Target, the RNA-binding protein KhpA from Bacillota (possibly one domain of it): MNEIVEYIAKVLVAKPEDVEVITEQNDGIVDIKLLVNSEDMGKVIGKQGKIANSIRSILKACAIKEQKKVNLVIDSK
Starting binder, a nanobody of 115 residues: QVQLQESGGGLVQAGGSLRLSCAVSGIIVSKIEMYWYRQAPGKQRELVAIITVSKKTYYADSAKGRFTISRDNTKNTVYLQMDNLKPEDTAVYYCNAQYGLDDYWGQGTQVTVSS

Modelled complex:
Amino acid sequence: MNEIVEYIAKVLVAKPEDVEVITEQNDGIVDIKLLVNSEDMGKVIGKQGKIANSIRSILKACAIKEQKKVNLVIDSK
Amino acid sequence: QVQLQESGGGLVQAGGSLRLSCAVSGIIVSKIEMYWYRQAPGKQRELVAIITVSKKTYYADSAKGRFTISRDNTKNTVYLQMDNLKPEDTAVYYCNAQYGLDDYWGQGTQVTVSS
């Protein structure tokens, strides 16, 4: 799951070297934090928030398949 | 039970200020990304401001330098301070919470800026 988030973020941003994905997993709960350069926040969120919603939709599908609960937080460095 | 309730909209003269509030229940605002959007008549809804879990802020170009997003964790409330308002800022303003993999919306508050 974190590899998908990292791949998508690196494709979208101007500074892919600043992309970091931090994952914690406890008892079937996966907490994912996506960090990007502050100037890239708009690229990951997208106009109208549609890009971030698409990332979350992909994660929902992965979470169902893996029978896990997933959270995603998007923040900047 | 997640509820977002915007307030603080109204009619204001150009150059004036308003502070919008978004009271949140069912989610702790310090643990989620909080957003302000706006939608003018006949236009698509657009992002205005973001406050992240770490309290970092992001603004659309149209809002930068004039609007300030903030949050009060003790009141579980997010604010949008809008200064130097222009007629182009006339819209319904919505707060939005992104929690887990779901999003939640308030009903919106009308802001009208007259010249």
């Amino acid at each position: 799951m974190n590899e998908i988030v990292e791949y998508i973020a690196k494709v979208l941003v101007a500074k892919p070297e600043d992309v970091e994905v931090i994952t914690e997993q406890n008892d079937g709960i996966v907490d994912i934090k996506l960090l990007v350069n502050s100037e890239d926040m708009g690229k990951v969120i997208g106009k109208q928030g549609k890009i971030a919603n698409s990332i979350r939709s992909i994660l929902k599908a992965c979470a169902i398949k893996e029978q896990k609960k997933v959270n995603l937080v998007i923040d900047s460095k | 039970q997640v509820q977002l309730q915007e307030s603080g909209g109204g009619l204001v003269q150009a150059g004036g200020s308003l502070r919008l509030s978004c009271a949140v229940s069912g989610i702790i605002v310090s643990k989620i990304e909080m957003y302000w959007y706006r939608q003018a008549p006949g236009k698509q809804r657009e992002l205005v401001a973001i406050i992240t879990v770490s309290k970092k802020t992001y603004y659309a170009d149209s809002a930068k330098g004039r609007f300030t997003i903030s949050r009060d964790n003790t009141k579980n409330t997010v604010y949008l301070q809008m200064d130097n308002l222009k007629p182009e800022d006339t819209a319904v303003y919505y707060c939005n919470a992104q929690y887990g993999l779901d999003d939640y919306w308030g009903q919106g508050t009308q802001v009208t800026v007259s010249s």

KhpA is a small RNA-binding protein of the KH-domain type. Where does the nanobody sit on it? One side of the site is helical, with the target's Met41, Gly42, Ile45, Arg56, Leu59 and Lys60. The other is strand, with the target's Val70, Val73, Ile74, Asp75 and Ser76, and the target's Gln48 lies in a loop between helices. So the surface mixes greasy patches with two positive charges and one negative one. The binder meets it with its three variable loops, CDR1, CDR2 and CDR3, and a little of the framework that holds them. Both chains are numbered straight along the sequences shown, not by an antibody scheme. Every structure and every binding outcome below is computed; nothing here has been measured in a laboratory.

Could you give me your best estimate of whether Tyr35 to Ala in CDR1, together with Ile50 to Pro in CDR2, strengthens, weakens or preserves binding to the target?
Result: Weakens it greatly, by this estimate, and the parent sequence stays as it is. In the parent, the binder's Tyr35 and Ile50 both rest against the target's Ile45. With the edits, the model finds no trustworthy placement, so the new contacts can't be read. Losing two large side chains from one greasy spot probably hurts, but this step can't divide the blame between them.

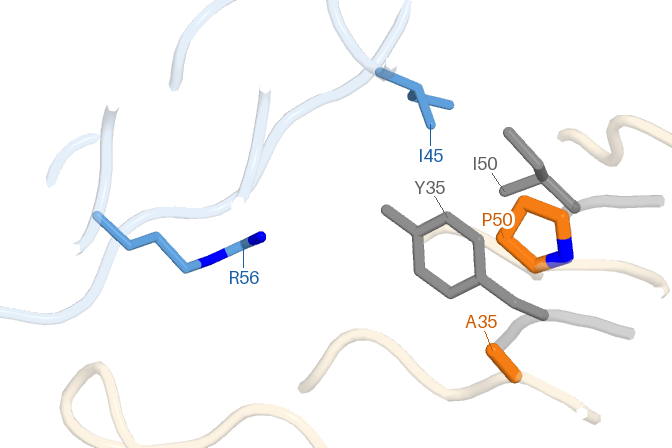
Tyr35 to Ala and Ile50 to Pro near the target's Ile45 and Arg56, with old side chains gray, new ones orange and target residues blue. These views use one predicted model apiece and draw its polar contacts as dashes; the text follows the consensus of the predictions, so the two can differ.

After Lys56 to Phe in CDR2 and Gln98 to Leu in CDR3, how well does this binder bind?
Result: Probably about as well as before, so neither edit is carried forward. The binder's Lys56 hydrogen-bonds to the backbone of the target's Ser76 and Lys77; Phe56 turns instead to the target's Ser38 and Met41. Gln98 both hydrogen-bonds to and lies against the target's Arg56, and Leu98 keeps only the second of these. Perhaps the added nonpolar contact offsets the lost hydrogen bonds, though the pair is judged only as a pair.

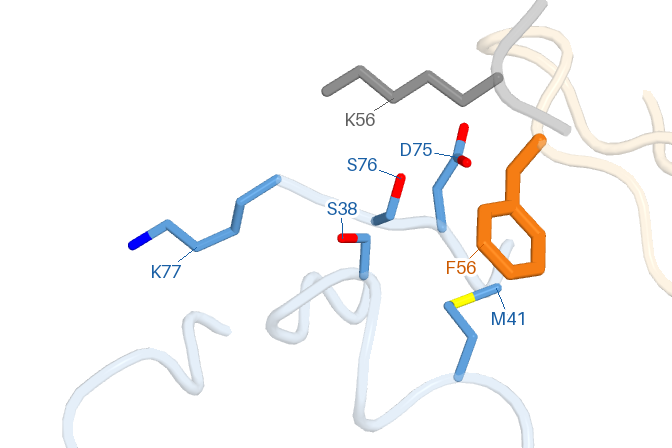
Lys56 to Phe, with the target's Ser38, Met41, Asp75, Ser76 and Lys77.

Characterise the effect of Gly100 to Ser, in CDR3, on binding to the target.
Result: Neutral: predicted binding is essentially unaltered, and the parent sequence keeps its glycine. Gly100 only grazes the target's Arg56, Val70, Asn71 and Leu72. Ser100 gains a hydrogen bond to the target's Asn71, but through its backbone, not its new side chain. Nearby, the binder's Gln98 picks up a hydrogen bond to the target's Asn53, while Tyr35 lets go of the target's Ile45. The contacts don't show why these gains bring no benefit.

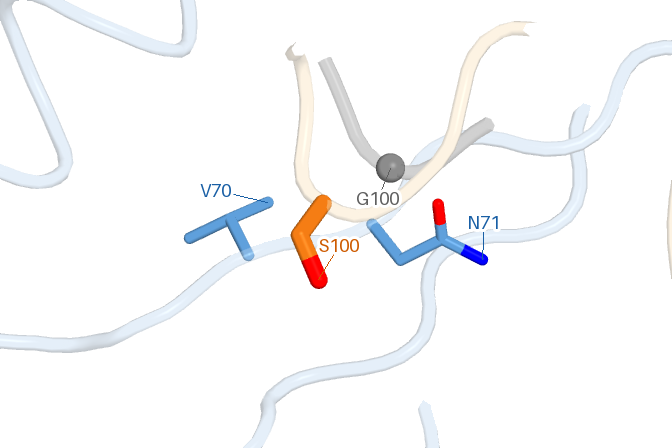
Gly100 to Ser, with the target's Val70 and Asn71.

Could you give me your best estimate of whether Tyr35 to Gly, in CDR1, strengthens, weakens or preserves binding to the target?
Result: Weakens it, by this estimate, and the edit is dropped. Here Tyr35 changes alone. Its contact with the target's Ile45 disappears, and Gly35 has no steady contact of its own. The binder's Glu33 also loses its contacts with the target's Val73 and Ile74, including a hydrogen bond to the backbone of Ile74. Glycine has no side chain to cover a greasy neighbour, which is a likely part of the cost. Tyr35 therefore matters by itself; what Ile50 contributed to the earlier loss remains open.

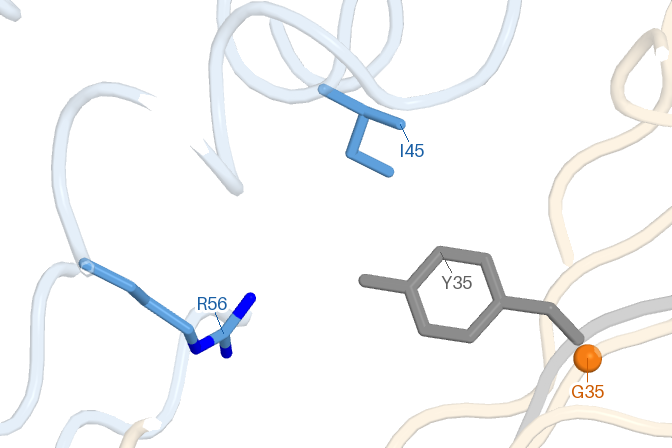
Tyr35 to Gly, with the target's Ile45 and Arg56.

After Leu101 to Pro and Asp102 to Ser, neighbours in CDR3, how well does this binder bind?
Result: Probably less well than before, and the parent sequence is retained. Leu101 lies across the target's Arg56, Leu59, Lys60 and Val70, whereas Pro101 touches the target's Lys69 and makes a backbone hydrogen bond to Lys60. Asp102 forms a salt bridge with the target's Lys60, and Ser102 has no steady contact. Serine carries no charge to pair with that lysine, a plausible source of the loss, but the two edits aren't separated here.

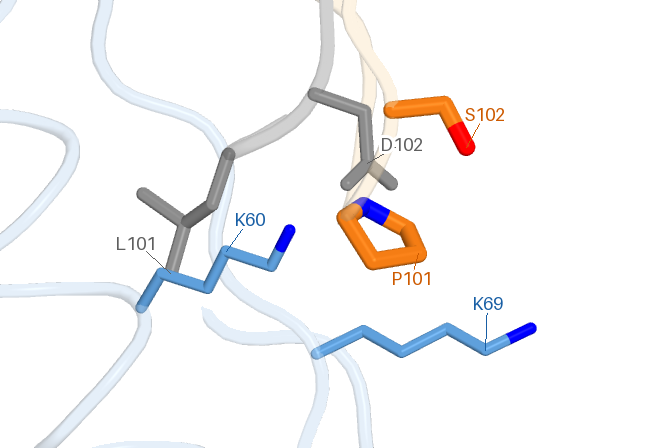
Leu101 to Pro and Asp102 to Ser, the old binder laid onto the new pose, with the target's Lys60 and Lys69.

Characterise the effect of Tyr58 to Leu, in CDR2, on binding to the target.
Result: Favourable: binding improves by a large predicted margin, and Leu58 joins the parent sequence. Tyr58 touches the target's Met41 and Gly42; Leu58 keeps only Met41. Around it, the binder's Tyr35 trades the target's Ile45 for a hydrogen bond to Arg56. Tyr37 and Leu47 gain hydrogen bonds to the target's Gln48, while Gln44 loses its own. Leucine is a natural partner for a nonpolar methionine, but the contacts don't account for so large a gain.

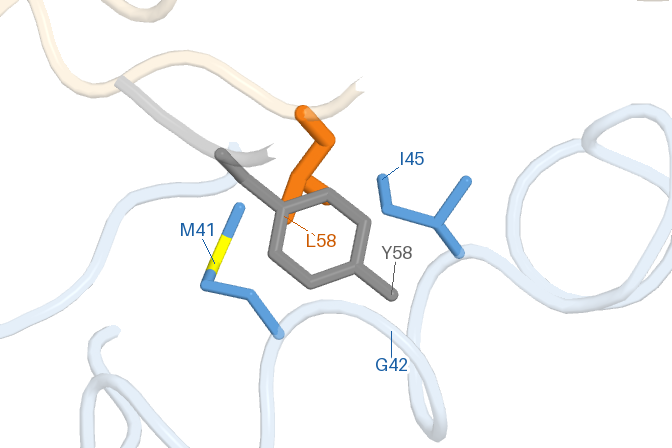
Tyr58 to Leu, with the target's Met41, Gly42 and Ile45.

Could you give me your best estimate of whether Gly100 to Leu, in CDR3, strengthens, weakens or preserves binding to the target?
Result: Strengthens it, by this estimate, and Leu100 is carried forward. In the updated parent, Gly100 already makes a backbone hydrogen bond to the target's Asn71. Leu100 keeps that bond and adds a side chain that reaches the target's Ile29. One nonpolar side chain against another is a likely reason for the gain. It comes even though Tyr35 gives up its hydrogen bond to the target's Arg56.

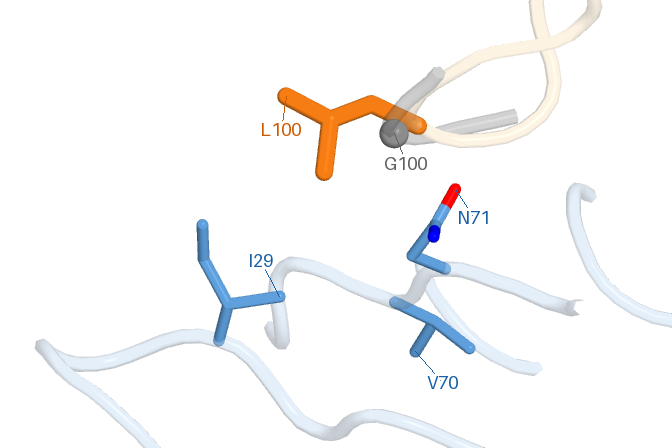
Gly100 to Leu, with the target's Ile29, Val70 and Asn71.

After Val53 to Pro and Lys56 to Tyr, both in CDR2, how well does this binder bind?
Result: Probably better than before, and both edits enter the parent sequence. Val53 only skims the target's Val73 and Asp75, while Pro53 settles against Val73. Lys56 hydrogen-bonds to the backbone of the target's Ser76 and Lys77. Tyr56 hydrogen-bonds to the backbone of Ser38 instead, and touches the target's Ser38, Met41 and Ser76. Tyrosine can offer both an aromatic face and a polar group, which may suit this mixed patch. Still, the gain belongs to the pair, since neither edit is tried alone.

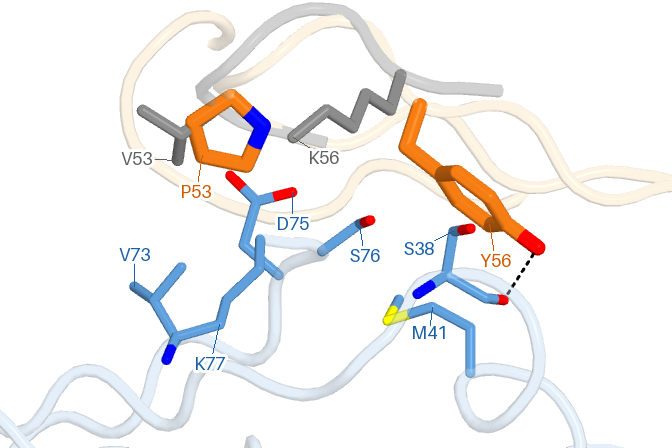
Lys56 to Tyr and Val53 to Pro, with the target's Ser38, Met41, Val73, Asp75, Ser76 and Lys77.

Characterise the effect of Leu100 to Asp, in CDR3, on binding to the target.
Result: Unfavourable: predicted binding suffers, and Leu100 stays. The backbone hydrogen bond to the target's Asn71 survives, so it can't explain the loss. Asp100 even finds the target's Lys69, an oppositely charged neighbour. Elsewhere, the binder's Gln98 loses its hydrogen bond to the target's Arg56. The likeliest reason is that a charged side chain gives up leucine's nonpolar character.

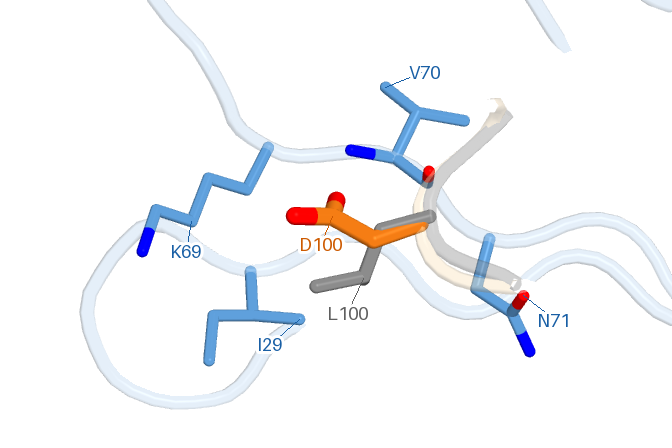
Leu100 to Asp, with the target's Ile29, Lys69, Val70 and Asn71.

Could you give me your best estimate of whether Ile32 to Val, in CDR1, strengthens, weakens or preserves binding to the target?
Result: Preserves it, by this estimate, and the parent sequence keeps Ile32. Both side chains make only fleeting contact with the target's Asn71 and Val73. The binder's Gln98 loses a hydrogen bond to the target's Asn53, with no visible penalty. Valine is just slightly smaller than isoleucine and equally nonpolar, so a small effect is to be expected.

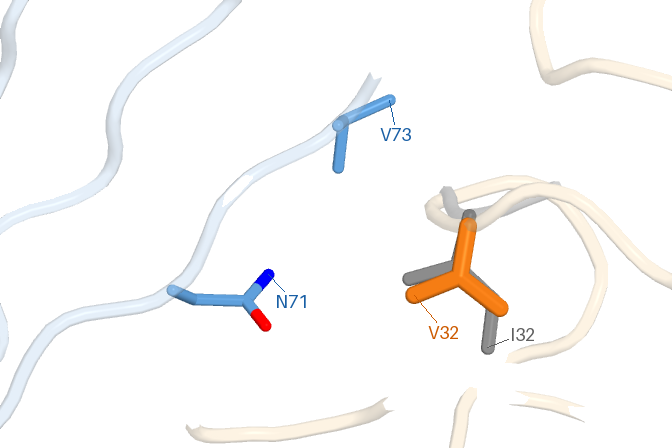
Ile32 to Val, with the target's Asn71 and Val73.

After Gln98 to Phe, in CDR3, how well does this binder bind?
Result: Probably about as well as before, and the edit is not adopted. Gln98 hydrogen-bonds to the target's Asn53 and Arg56 and lies against Arg56. Phe98 makes no hydrogen bond but rests against both residues. An aromatic ring can sit comfortably beside an arginine, which may make up for the lost polar contacts. Leu98, seen earlier alongside Phe56, is likewise predicted to be neutral.

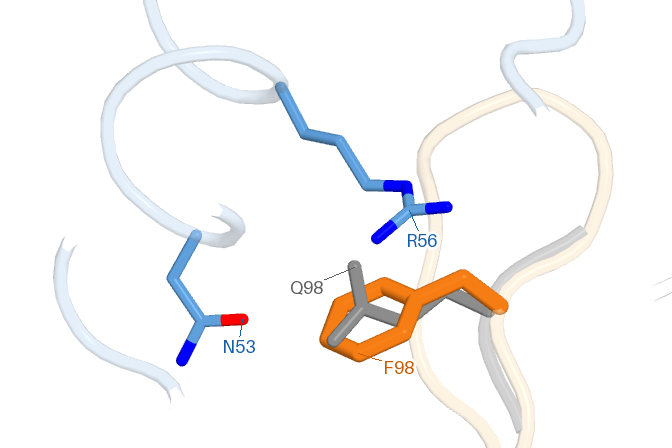
Gln98 to Phe, with the target's Asn53 and Arg56.

Characterise the effect of Asp102 to Glu, in CDR3, on binding to the target.
Result: Neutral: binding is unaltered as far as the model can tell, and the parent sequence keeps Asp102. Both versions form a salt bridge with the target's Lys60. Glutamate is a little longer but carries the same negative charge, and that shared charge probably explains the tie.

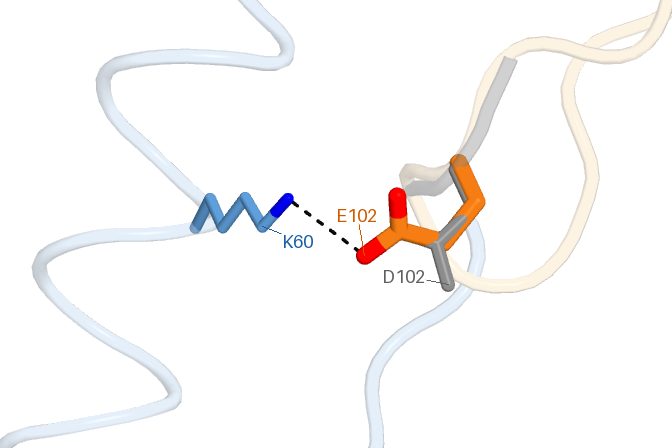
Asp102 to Glu, with the target's Lys60.

Could you give me your best estimate of whether Glu33 to Lys, in CDR1, strengthens, weakens or preserves binding to the target?
Result: Weakens it greatly, by this estimate, and Glu33 is kept. Glu33 does three jobs: a salt bridge with the target's Arg56, a hydrogen bond to the backbone of Ile74, and contact with Val73 and Ile74. Lys33 retains only the last. It also brings a positive charge to a place where the target already has one, a likely cause of the damage. The binder's Asp103 picks up a salt bridge with Arg56, but that doesn't rescue the prediction.

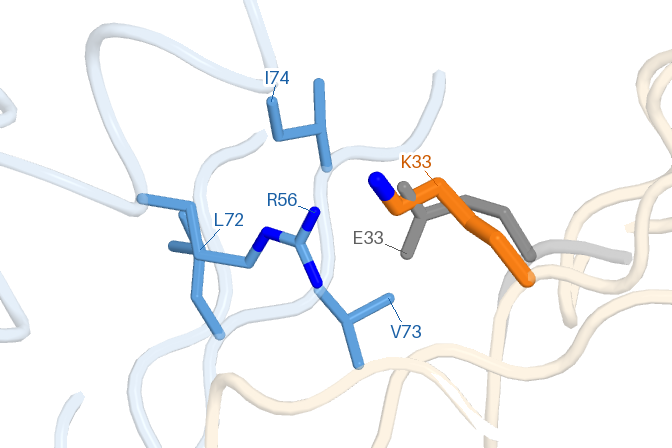
Glu33 to Lys, with the target's Arg56, Leu72, Val73 and Ile74.

After Glu33 to Leu in CDR1 and Tyr56 to Asn in CDR2, how well does this binder bind?
Result: Probably much less well than before, so the parent sequence is unchanged. Leu33 still touches the target's Val73 and Ile74 but has no charge to offer Arg56. Asn56 hydrogen-bonds to the target's Asp75 and Ser76, and gives up tyrosine's contacts with Ser38 and Met41. The binder's Tyr35 does gain a hydrogen bond to Arg56. Losing the salt bridge is a probable contributor, though the share due to Asn56 can't be told.

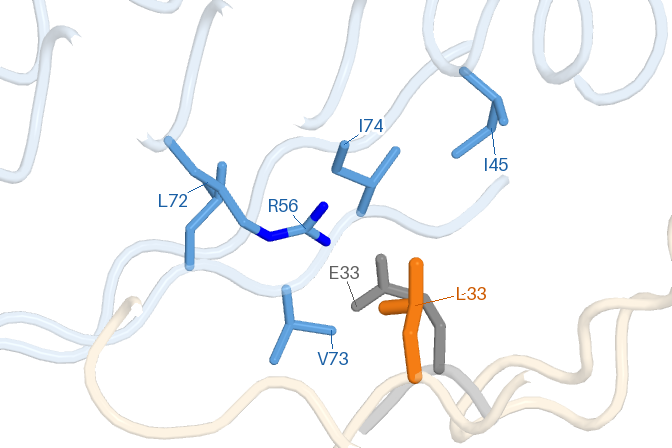
Glu33 to Leu, with the target's Ile45, Arg56, Leu72, Val73 and Ile74.

Characterise the effect of Lys31 to Arg in CDR1, with Thr52 to Phe in CDR2, on binding to the target.
Result: Neutral: predicted binding is about the same, and neither edit is carried forward. At position 31, lysine and arginine alike only brush the target's Val73. Thr52 hydrogen-bonds to the target's Asp75; Phe52 spreads over Met41, Ile45, Ile74 and Asp75 without that bond. Why so much new contact earns nothing isn't clear from the contacts, though the lost hydrogen bond may offset some of it.

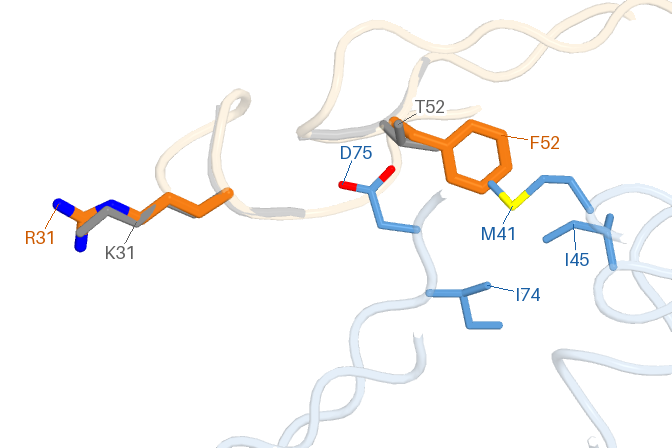
Thr52 to Phe and Lys31 to Arg, with the target's Met41, Ile45, Ile74 and Asp75.

Could you give me your best estimate of whether Glu33 to Gly, in CDR1, strengthens, weakens or preserves binding to the target?
Result: Weakens it, by this estimate, and Glu33 stays again. Gly33 has no steady contact with the target, so the salt bridge with Arg56 and the contacts with Val73 and Ile74 all go. Tyr37 also loses its hydrogen bond to the backbone of the target's Gln48. The predicted drop is plain, but smaller than with Lys33. That fits the idea that removing the negative charge is costly and reversing it is worse.

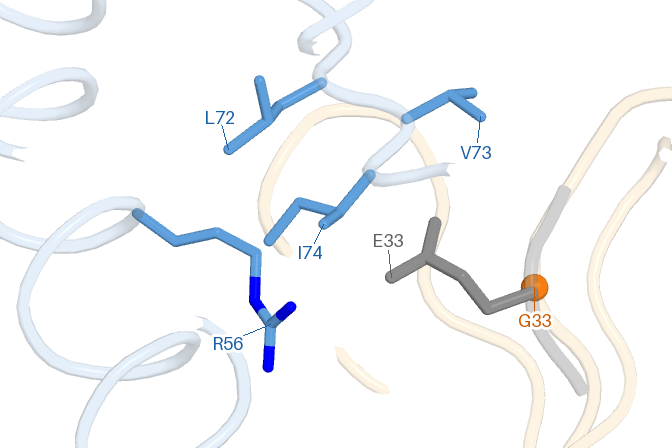
Glu33 to Gly, with the target's Arg56, Leu72, Val73 and Ile74.

After Leu101 to Ala, in CDR3, how well does this binder bind?
Result: Probably about as well as before, and the parent sequence keeps Leu101. Leucine's broad contact with the target's Arg56, Leu59, Lys60 and Val70 shrinks to Lys60 alone. In exchange, the backbone at Ala101 hydrogen-bonds to Lys60 and to the backbone of Val70, which may balance the smaller side chain. So losing leucine's bulk is not enough, by itself, to explain the harm seen with Pro101 and Ser102 together.

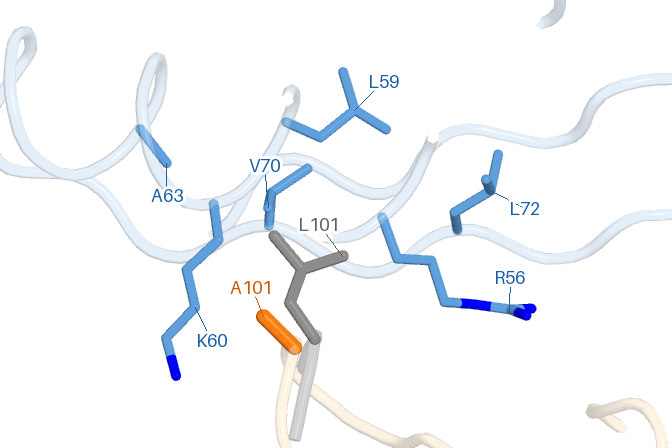
Leu101 to Ala, with the target's Arg56, Leu59, Lys60, Ala63, Val70 and Leu72.

The parent sequence left standing is the best design overall, and it is predicted to bind far better than the start. It carries Val53 to Pro, Lys56 to Tyr, Tyr58 to Leu and Gly100 to Leu.
Best design: QVQLQESGGGLVQAGGSLRLSCAVSGIIVSKIEMYWYRQAPGKQRELVAIITPSKYTLYADSAKGRFTISRDNTKNTVYLQMDNLKPEDTAVYYCNAQYLLDDYWGQGTQVTVSS

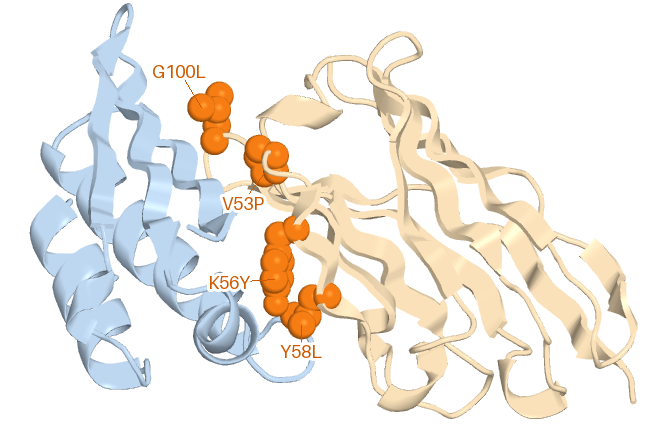
The whole final complex, target pale blue and binder pale orange, with the side chains that differ from the start as orange spheres.

What, then, does this target want from a binder? The predictions most clearly favor a negative charge at position 33, facing the target's Arg56: glycine there is worse, and lysine much worse. They also favor an acid at 102 to pair with the target's Lys60, where aspartate and glutamate do equally well. Serine at 102 appears only beside Pro101, in a pair that loses.

At position 100, favor a nonpolar side chain near the target's Ile29. Leucine beats glycine, aspartate loses to leucine, and serine merely equals glycine in the original background. At 58, leucine is strongly preferred to tyrosine, for reasons the contacts leave partly hidden. Proline at 53 and tyrosine at 56 help as a pair. Phenylalanine at 56 comes out neutral beside Leu98, while asparagine is seen only in a losing pair with Leu33.

Keep Tyr35, since glycine there is costly, even though its contact with the target's Ile45 is absent from the final interface. Ile50 still covers Ile45, but proline there is tested only alongside a change at 35, so its own effect is uncertain.

Other positions are more forgiving. Position 98 accepts phenylalanine, 101 accepts alanine and 32 accepts valine, while phenylalanine at 52 is tolerated together with arginine at 31. Above all, avoid placing a positive charge against the target's Arg56, and don't assume that more contact means better predicted binding.